# Fitting a nanobody to an ArsR family regulator

The starting design is a 126-residue nanobody that rests all three of its binding loops, the CDRs, against a bacterial ArsR family transcriptional regulator.

Target sequence: MQLDPVIHAPVRLQIVALLAAADEAEFGFVRDQVGVSDSVLSKHASALEGAGYVEIRKGYIGKRPRTWLKLSLQGRRAYTLHVAALQTIVARSGLTLAPE

Starting nanobody: QVQLVESGGGSVQAGGSLRLSCAASGNGVLFIFMGWFRQAPGKEREGVAALMLLTGIKYYADSVKGRFTVSLDNAKNTVYLQMNSLKPEDTALYYCAALAISPGGSEDEGELQLYWGQGTQVTVSA

Folding the sequences together gives this model.
């Protein structure tokens, strides 16, 4: 198994992991959970969208513009494979333990 | 720079309890996996308990199941090992280890690296 180079960047993996746990998340919430600036999140969300892993939805709540991020089906599949690759690396690091 | 700081080791009598802590820090670093290994004199280092941070899955050596519990404080990037019903066979130097992704030469890259703490001694007397 190989690590996905788009997902393996620290900020992008944090975004994808957060979105895998949520159905959809608002941009500001993702920004605050990941702990980055608007511009940094926008850059990485665009990279994930370009890879087909994240869908960006724009809209309004009242007069306030809002942006939501969602993991695409392709993105969820890629994340699942990436996590499996990380788990294989953990197993090879000499930690031969059974999950709880 | 990644740092793992262990604490909580000491001496106890058989049947006693100890709680180990491992505080992890590193700017821009994403911790993927954190766990505890131990090495007794004359023996190879072995895995004790660990946590896959992305999934929440916990791992235990057969010899400690039911006695040891690993847990995480996300807010502090700190992993704990609660050790109950301690036996003389648990006597060892206990190491915190973490698998983490560091930024490479740019924020578009990730380098997966394994980090080790200095170790904290646990001694269990009969």
């Amino acid at each position: 198994m190989q690590l996905d180079p788009v997902i393996h960047a620290p900020v992008r993996l944090q975004i994808v992991a957060l979105l895998a746990a949520a159905d959809e998340a608002e941009f500001g919430f993702v920004r605050d959970q990941v702990g980055v600036s608007d511009s940094v999140l926008s850059k990485h969300a665009s990279a994930l969208e370009g890879a087909g892993y994240v869908e960006i939805r724009k809209g309004y709540i009242g007069k306030r513009p809002r942006t939501w991020l969602k993991l695409s089906l392709q993105g969820r599949r890629a994340y699942t494979l990436h996590v499996a690759a990380l788990q294989t690396i953990v197993a090879r690091s000499g930690l031969t333990l059974a999950p709880e | 720079q990644v740092q793992l700081v262990e604490s909580g080791g000491g001496s106890v009598q058989a049947g006693g309890s100890l709680r180990l802590s491992c505080a992890a820090s590193g700017n821009g670093v994403l911790f993927i996996f954190m766990g505890w290994f131990r090495q007794a004199p004359g023996k190879e280092r072995e895995g004790v308990a660990a946590l896959m941070l992305l999934t929440g899955i916990k791992y235990y050596a057969d010899s400690v199941k039911g006695r040891f519990t690993v847990s995480l404080d996300n807010a502090k990037n700190t992993v704990y090992l609660q050790m109950n019903s301690l036996k003389p066979e648990d006597t060892a130097l206990y190491y915190c280890a973490a698998l983490a992704i560091s930024p490479g030469g740019s924020e578009d890259e990730g380098e997966l690296q394994l980090y080790w703490g200095q170790g904290t001694q646990v001694t269990v007397s009969a």

Residues are numbered sequentially along each chain, not by an antibody scheme. CDR1, CDR2 and nearby framework residues cover a hydrophobic patch around the target's Leu86, Val90 and Leu95, and follow its tail out to Glu100. CDR3 lies across the target's His8 and Pro10 and brings acidic side chains to its Arg12 and Lys43. Every structure and outcome here is computed, not measured.

## The hydrophobic surfaces

Trial 1 changes alanine 50 to tyrosine and isoleucine 57 to methionine. The predicted affinity roughly equals that of the starting design, which remains the current lead. Tyr50 reaches beyond the target's Leu95 to Val90 and Leu97, while Met57 only grazes its Pro99. The added contact brings no net benefit.

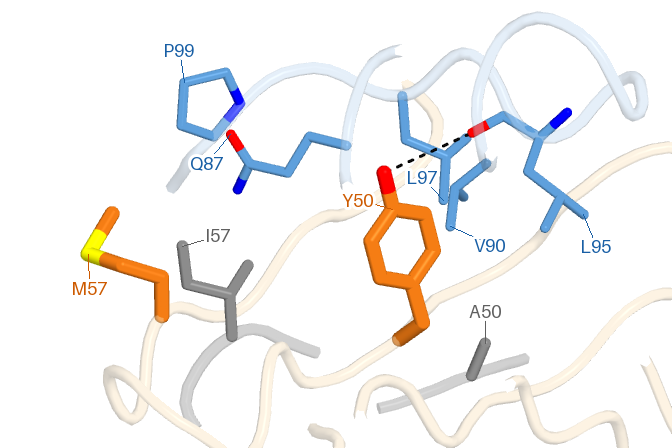
Alanine 50 to tyrosine and isoleucine 57 to methionine, with old side chains gray, new ones orange, and target residues including Val90, Leu95 and Pro99 blue. Only one of the repeated predictions is pictured each time, with dashes for its possible hydrogen bonds; the text counts only contacts that most of the models share.

Trial 2 changes isoleucine 101 to leucine, and the computed verdict is improved binding. Isoleucine touches the target's His8 and Pro10, and leucine adds Ala9 and Leu13. The binder's Gly110 also gains a backbone hydrogen bond with the target's His8. Moving the side chain's branch outward may help the loop settle. The edit is kept.

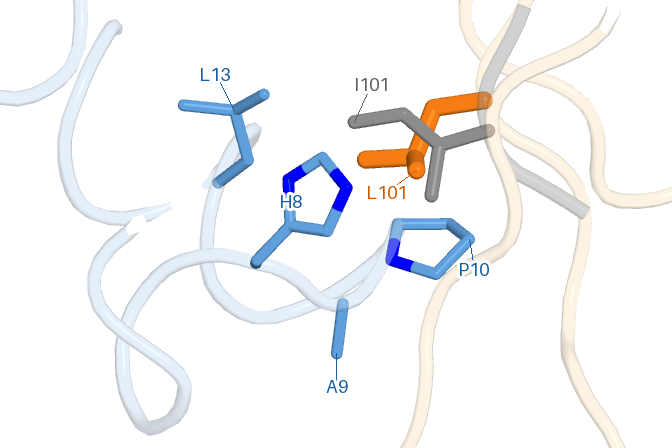
Isoleucine 101 to leucine beside the target's His8, Ala9, Pro10 and Leu13.

## The basic patch and its surroundings

Trial 3 changes isoleucine 32 to glutamine, leucine 54 to tyrosine and glutamate 107 to valine. Against the current lead, the set sharply lowers predicted affinity, and no reliable pose emerges. Ile32 and Leu54 ordinarily meet the target's Leu86 and Leu13, and valine cannot reproduce Glu107's salt bridge to its Lys43. Any of these edits could be responsible.

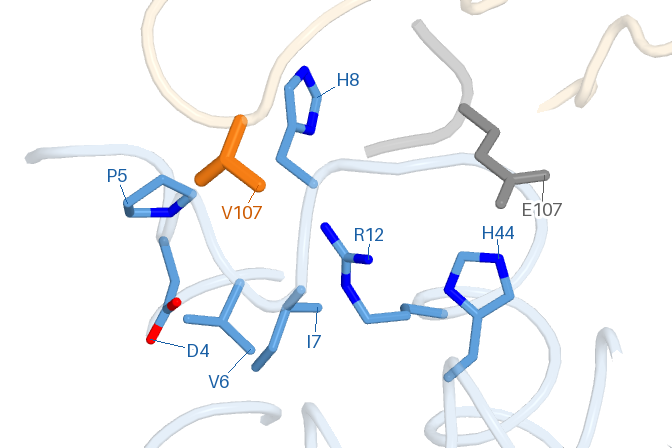
Glutamate 107 to valine, laid onto the earlier pose near the target's His8, Arg12 and His44.

Trial 4 changes glutamate 107 to aspartate. If tested, it should come out ahead of the current lead. The shorter acid keeps the salt bridge to the target's Lys43 and now hydrogen-bonds to its His44, which glutamate only touches. The charge seems better placed, and the edit carries forward.

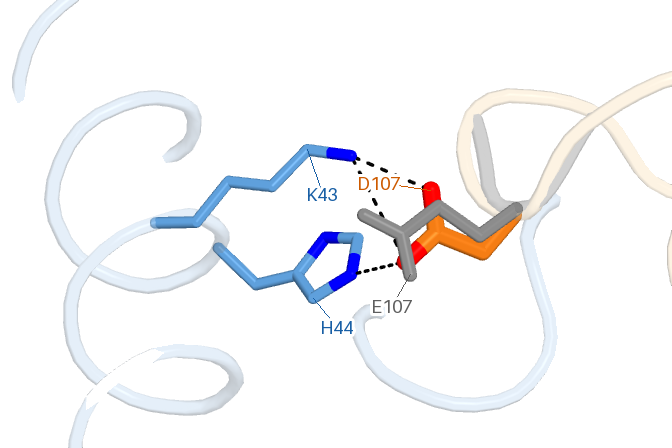
Glutamate 107 to aspartate beside the target's Lys43 and His44.

## Around the target's Leu86 and His8

Trial 5 changes phenylalanine 33 to leucine, and the modelled affinity about matches that of the current lead. Both side chains lean on the target's Val90 and Leu95, suggesting that a hydrophobic group serves here with or without a ring. Phe33 stays.

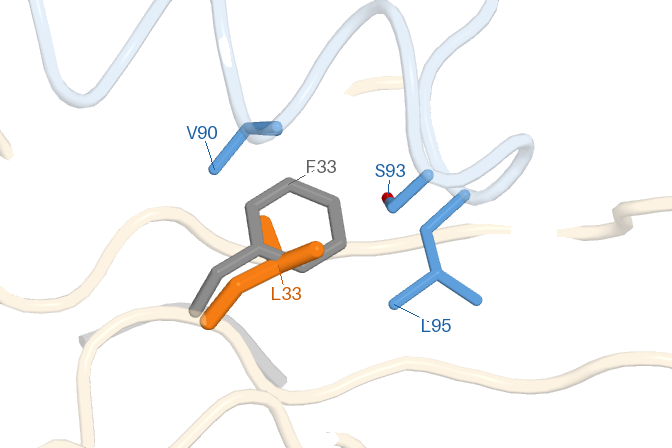
Phenylalanine 33 to leucine near the target's Val90, Ser93 and Leu95.

Trial 6 changes leucine 54 to threonine, threonine 55 to lysine and leucine 112 to isoleucine. The prediction is greatly reduced binding, with no dependable placement. In the current lead, Leu54 meets the target's Leu13, Thr55 skims its Val83 and Gln87, and Leu112 nestles against its His8, Leu86 and Ile89. Added polarity or altered branching may disturb this largely nonpolar fit.

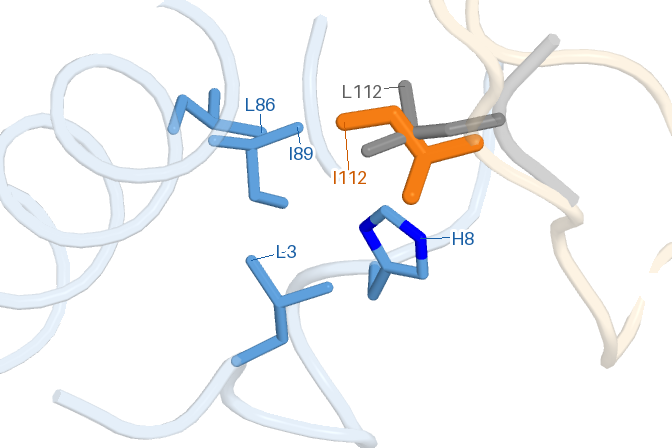
Leucine 112 to isoleucine among the target's Leu3, His8, Leu86 and Ile89.

Trial 7 changes glycine 28 to leucine and glycine 110 to isoleucine. With the current lead as the baseline, expected affinity falls steeply. Leu28 finds no lasting partner. Ile110 touches the target's Ala9 and Pro10 but lacks glycine's backbone bond to His8, and the binder's Asp107 loses its salt bridge and hydrogen bond. CDR3 may depend on glycine's flexibility, though neither edit is tried alone.

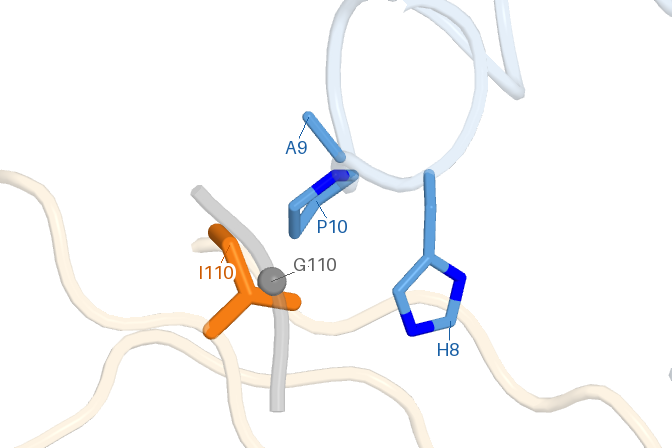
Glycine 110 to isoleucine beside the target's His8, Ala9 and Pro10.

Trial 8 changes leucine 30 to alanine, methionine 52 to phenylalanine and alanine 100 to valine. This variant is expected to outperform the current lead. Phe52 keeps methionine's contacts with the target's Leu86 and Gln87 and spreads along the helix to Val83 and Val90. Ala30 retains the target's Gln14 but releases Leu13, and Val100 makes no consistent contact. The ring is a plausible contributor, but the gain belongs to the set, and all three edits are kept.

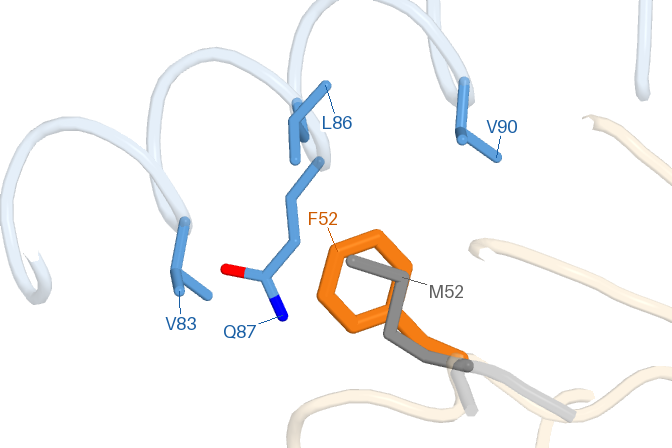
Methionine 52 to phenylalanine against the target's Val83, Leu86, Gln87 and Val90.

## The CDR3 and CDR2 contacts

Trial 9 changes aspartate 107 to serine, and its predicted affinity trails that of the current lead. Short and uncharged, serine lets go of the target's Lys43 and His44. The binder's Glu109 picks up the target's Pro5 and His8, but this apparently cannot replace the salt bridge and hydrogen bond.

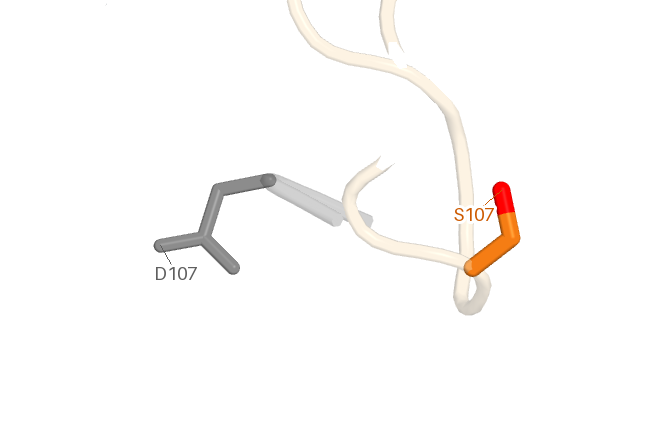
Aspartate 107 to serine, with the old binder laid onto the new pose and no target residue close enough to draw.

Trial 10 changes leucine 101 to asparagine and leucine 112 to phenylalanine. The computed verdict is much weaker binding, without a trustworthy pose. Both leucines ordinarily touch the target's His8, with Leu101 extending to its Leu13 and Leu112 to its Leu86. A polar amide may suit the first site poorly, or a rigid ring may crowd the second.

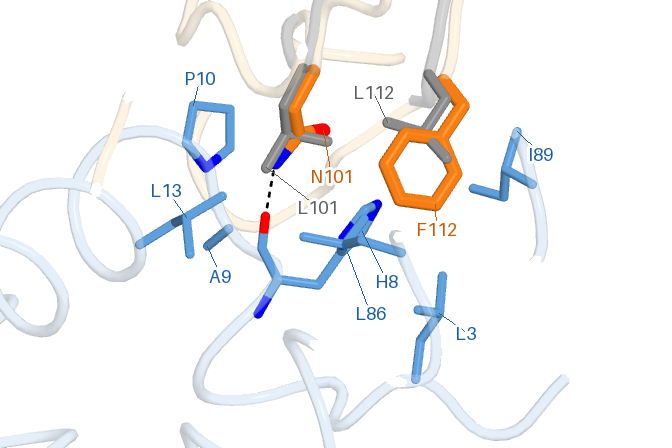
Leucine 101 to asparagine and leucine 112 to phenylalanine near the target's His8, Pro10, Leu13 and Leu86.

Trial 11 changes phenylalanine 52 to lysine, leucine 101 to proline and serine 102 to leucine. Relative to the current lead, modelled affinity drops heavily, and the nanobody's position becomes uncertain. Lysine brings charge to where Phe52 covers the target's Val83, Leu86 and Val90, while proline constrains the backbone facing its Pro10. Either could hurt, and Leu102 cannot be ruled out.

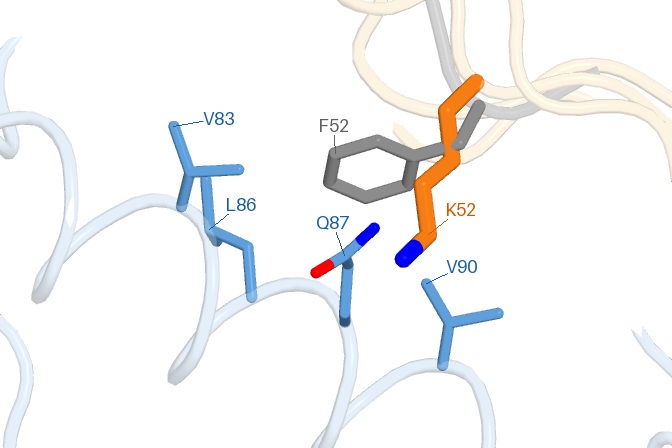
Phenylalanine 52 to lysine, laid onto the earlier pose beside the target's Val83, Leu86, Gln87 and Val90.

Trial 12 changes threonine 55 to tryptophan, leucine 101 to isoleucine and aspartate 108 to asparagine. If tested, it should fall far behind the current lead. Trp55 gains a hydrogen bond to the target's Tyr79, and Ile101 here touches the same residues as leucine. Asn108 hydrogen-bonds to the target's Arg12 but forfeits the salt bridges to Arg12 and Lys43. That lost charge is a likely cause, though it is not isolated.

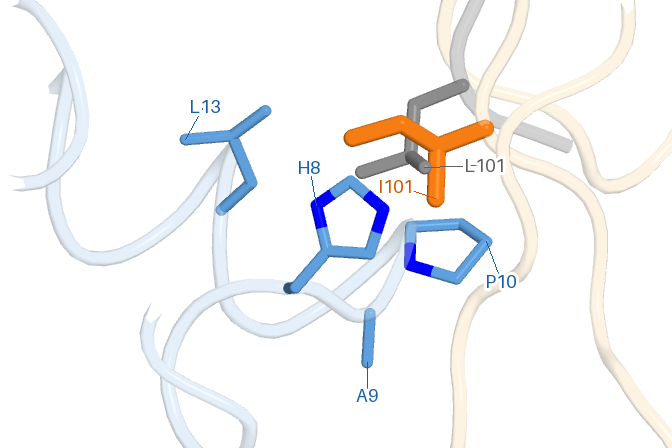
Leucine 101 to isoleucine beside the target's His8, Ala9, Pro10 and Leu13.

## The target's Pro10 and tail

Trial 13 changes serine 102 to isoleucine, giving a predicted affinity about equal to that of the current lead. Either side chain merely brushes the target's Pro10, so the extra hydrocarbon probably has little to cover. The edit is not kept.

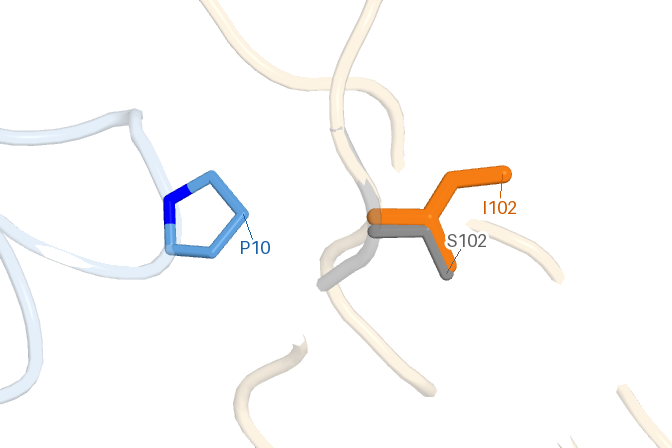
Serine 102 to isoleucine near the target's Pro10.

Trial 14 changes lysine 58 to arginine and serine 102 to valine. The modelled verdict is essentially unchanged binding. Arg58 pairs with the target's Glu100 through backbone atoms, as lysine does in the starting design though not in the current lead. Val102 stays at the fringe of the target's Pro10. The current lead stands.

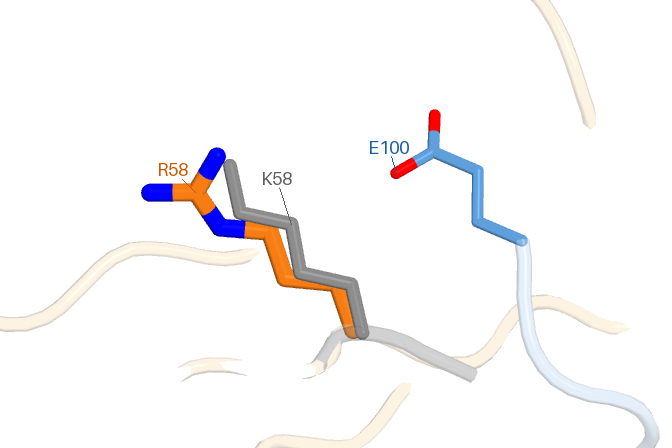
Lysine 58 to arginine beside the target's Glu100.

Trial 15 changes phenylalanine 52 to tryptophan and tyrosine 59 to tryptophan. The pair keeps expected affinity near the current lead's level. Trp52 gives up the target's Val83 and Leu86, while Trp59 gains contact with its Leu97 and Ala98, including a hydrogen bond to the Leu97 backbone. Gains and losses may cancel, and neither edit is adopted.

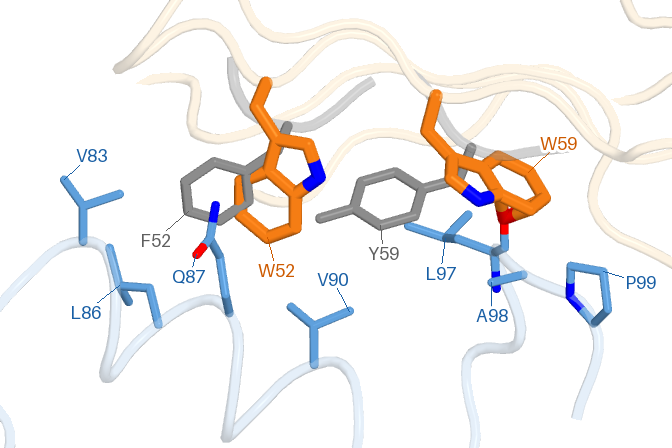
Phenylalanine 52 to tryptophan and tyrosine 59 to tryptophan near the target's Val83, Leu86, Val90 and Leu97.

Trial 16 changes serine 102 to valine and proline 103 to methionine. It is predicted to come out ahead of the current lead, and both edits are kept. The new side chains only graze the target's Pro10, which Pro103 touches more fully, while the binder's Val29 gains a backbone hydrogen bond to the target's Gln14. The local contacts do not explain the gain.

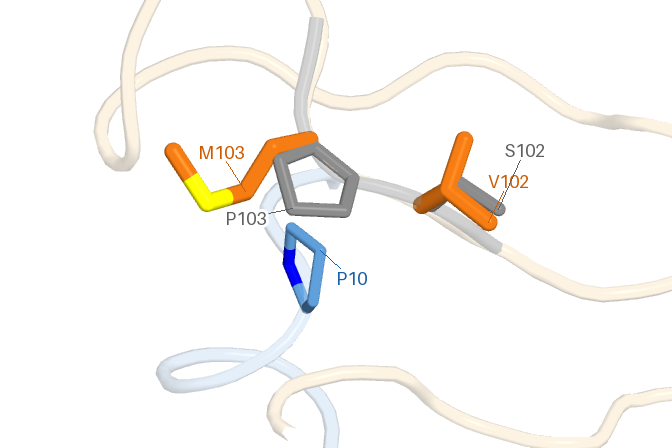
Serine 102 to valine and proline 103 to methionine near the target's Pro10.

Trial 17 changes threonine 55 to phenylalanine and leucine 101 to methionine. The computed affinity lags far behind that of the current lead, with no convincing pose. A ring may be too bulky where Thr55 skirts the target's Val83 and Gln87, or flexible methionine may lose leucine's fit around its Pro10.

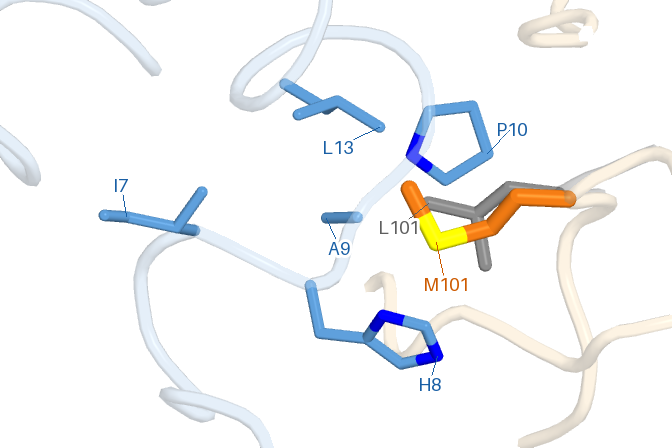
Leucine 101 to methionine beside the target's His8, Ala9, Pro10 and Leu13.

Trial 18 changes alanine 30 to asparagine, tyrosine 59 to phenylalanine and aspartate 107 to threonine. The verdict is a large predicted loss of binding, with the pose unresolved. In the current lead, Ala30 meets the target's Gln14 and Tyr59 lies along its tail from Thr96 to Pro99. Threonine cannot form Asp107's salt bridge to the target's Lys43, echoing the serine result, but the other edits may contribute.

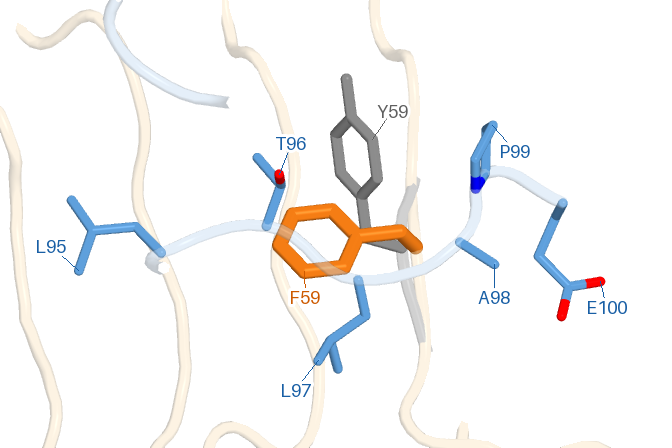
Tyrosine 59 to phenylalanine, laid onto the earlier pose along the target's Leu95 to Glu100.

## The whole interface

The best design comes from trial 16 and is predicted to bind far better than the start. Its new residues are Ala30, Phe52, Val100, Leu101, Val102, Met103 and Asp107.

Final nanobody: QVQLVESGGGSVQAGGSLRLSCAASGNGVAFIFMGWFRQAPGKEREGVAALFLLTGIKYYADSVKGRFTVSLDNAKNTVYLQMNSLKPEDTALYYCAALVLVMGGSDDEGELQLYWGQGTQVTVSA

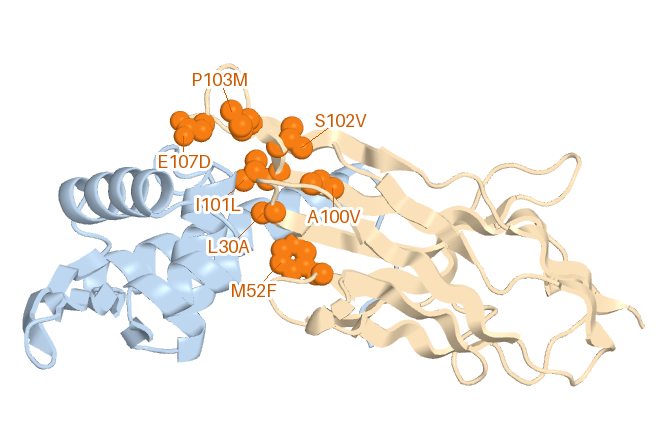
The final complex, with the target pale blue, the binder pale orange and side chains that differ from the start as orange spheres.

The predictions favor a binder that pairs acidic side chains with closely fitting hydrophobic ones. The clearest evidence, from single edits, supports aspartate at 107, facing the target's Lys43 and His44, and leucine at 101, covering its His8, Ala9, Pro10 and Leu13. Position 33 accepts phenylalanine or leucine against the target's Val90 and Leu95.

Combined edits suggest, less directly, keeping the binder's Asp108 for the target's Arg12 and Lys43, Gly110 for the backbone bond to its His8, and Phe52 and Leu112 for the helix around its Leu86. Extra bulk at binder positions 50 and 59 shows no net benefit in the combinations tried.

The changes to avoid are those that recur in poorly predicted designs: neutralizing either acid at 107 or 108, putting polar or charged groups on the hydrophobic contacts, and replacing Thr55 with something large.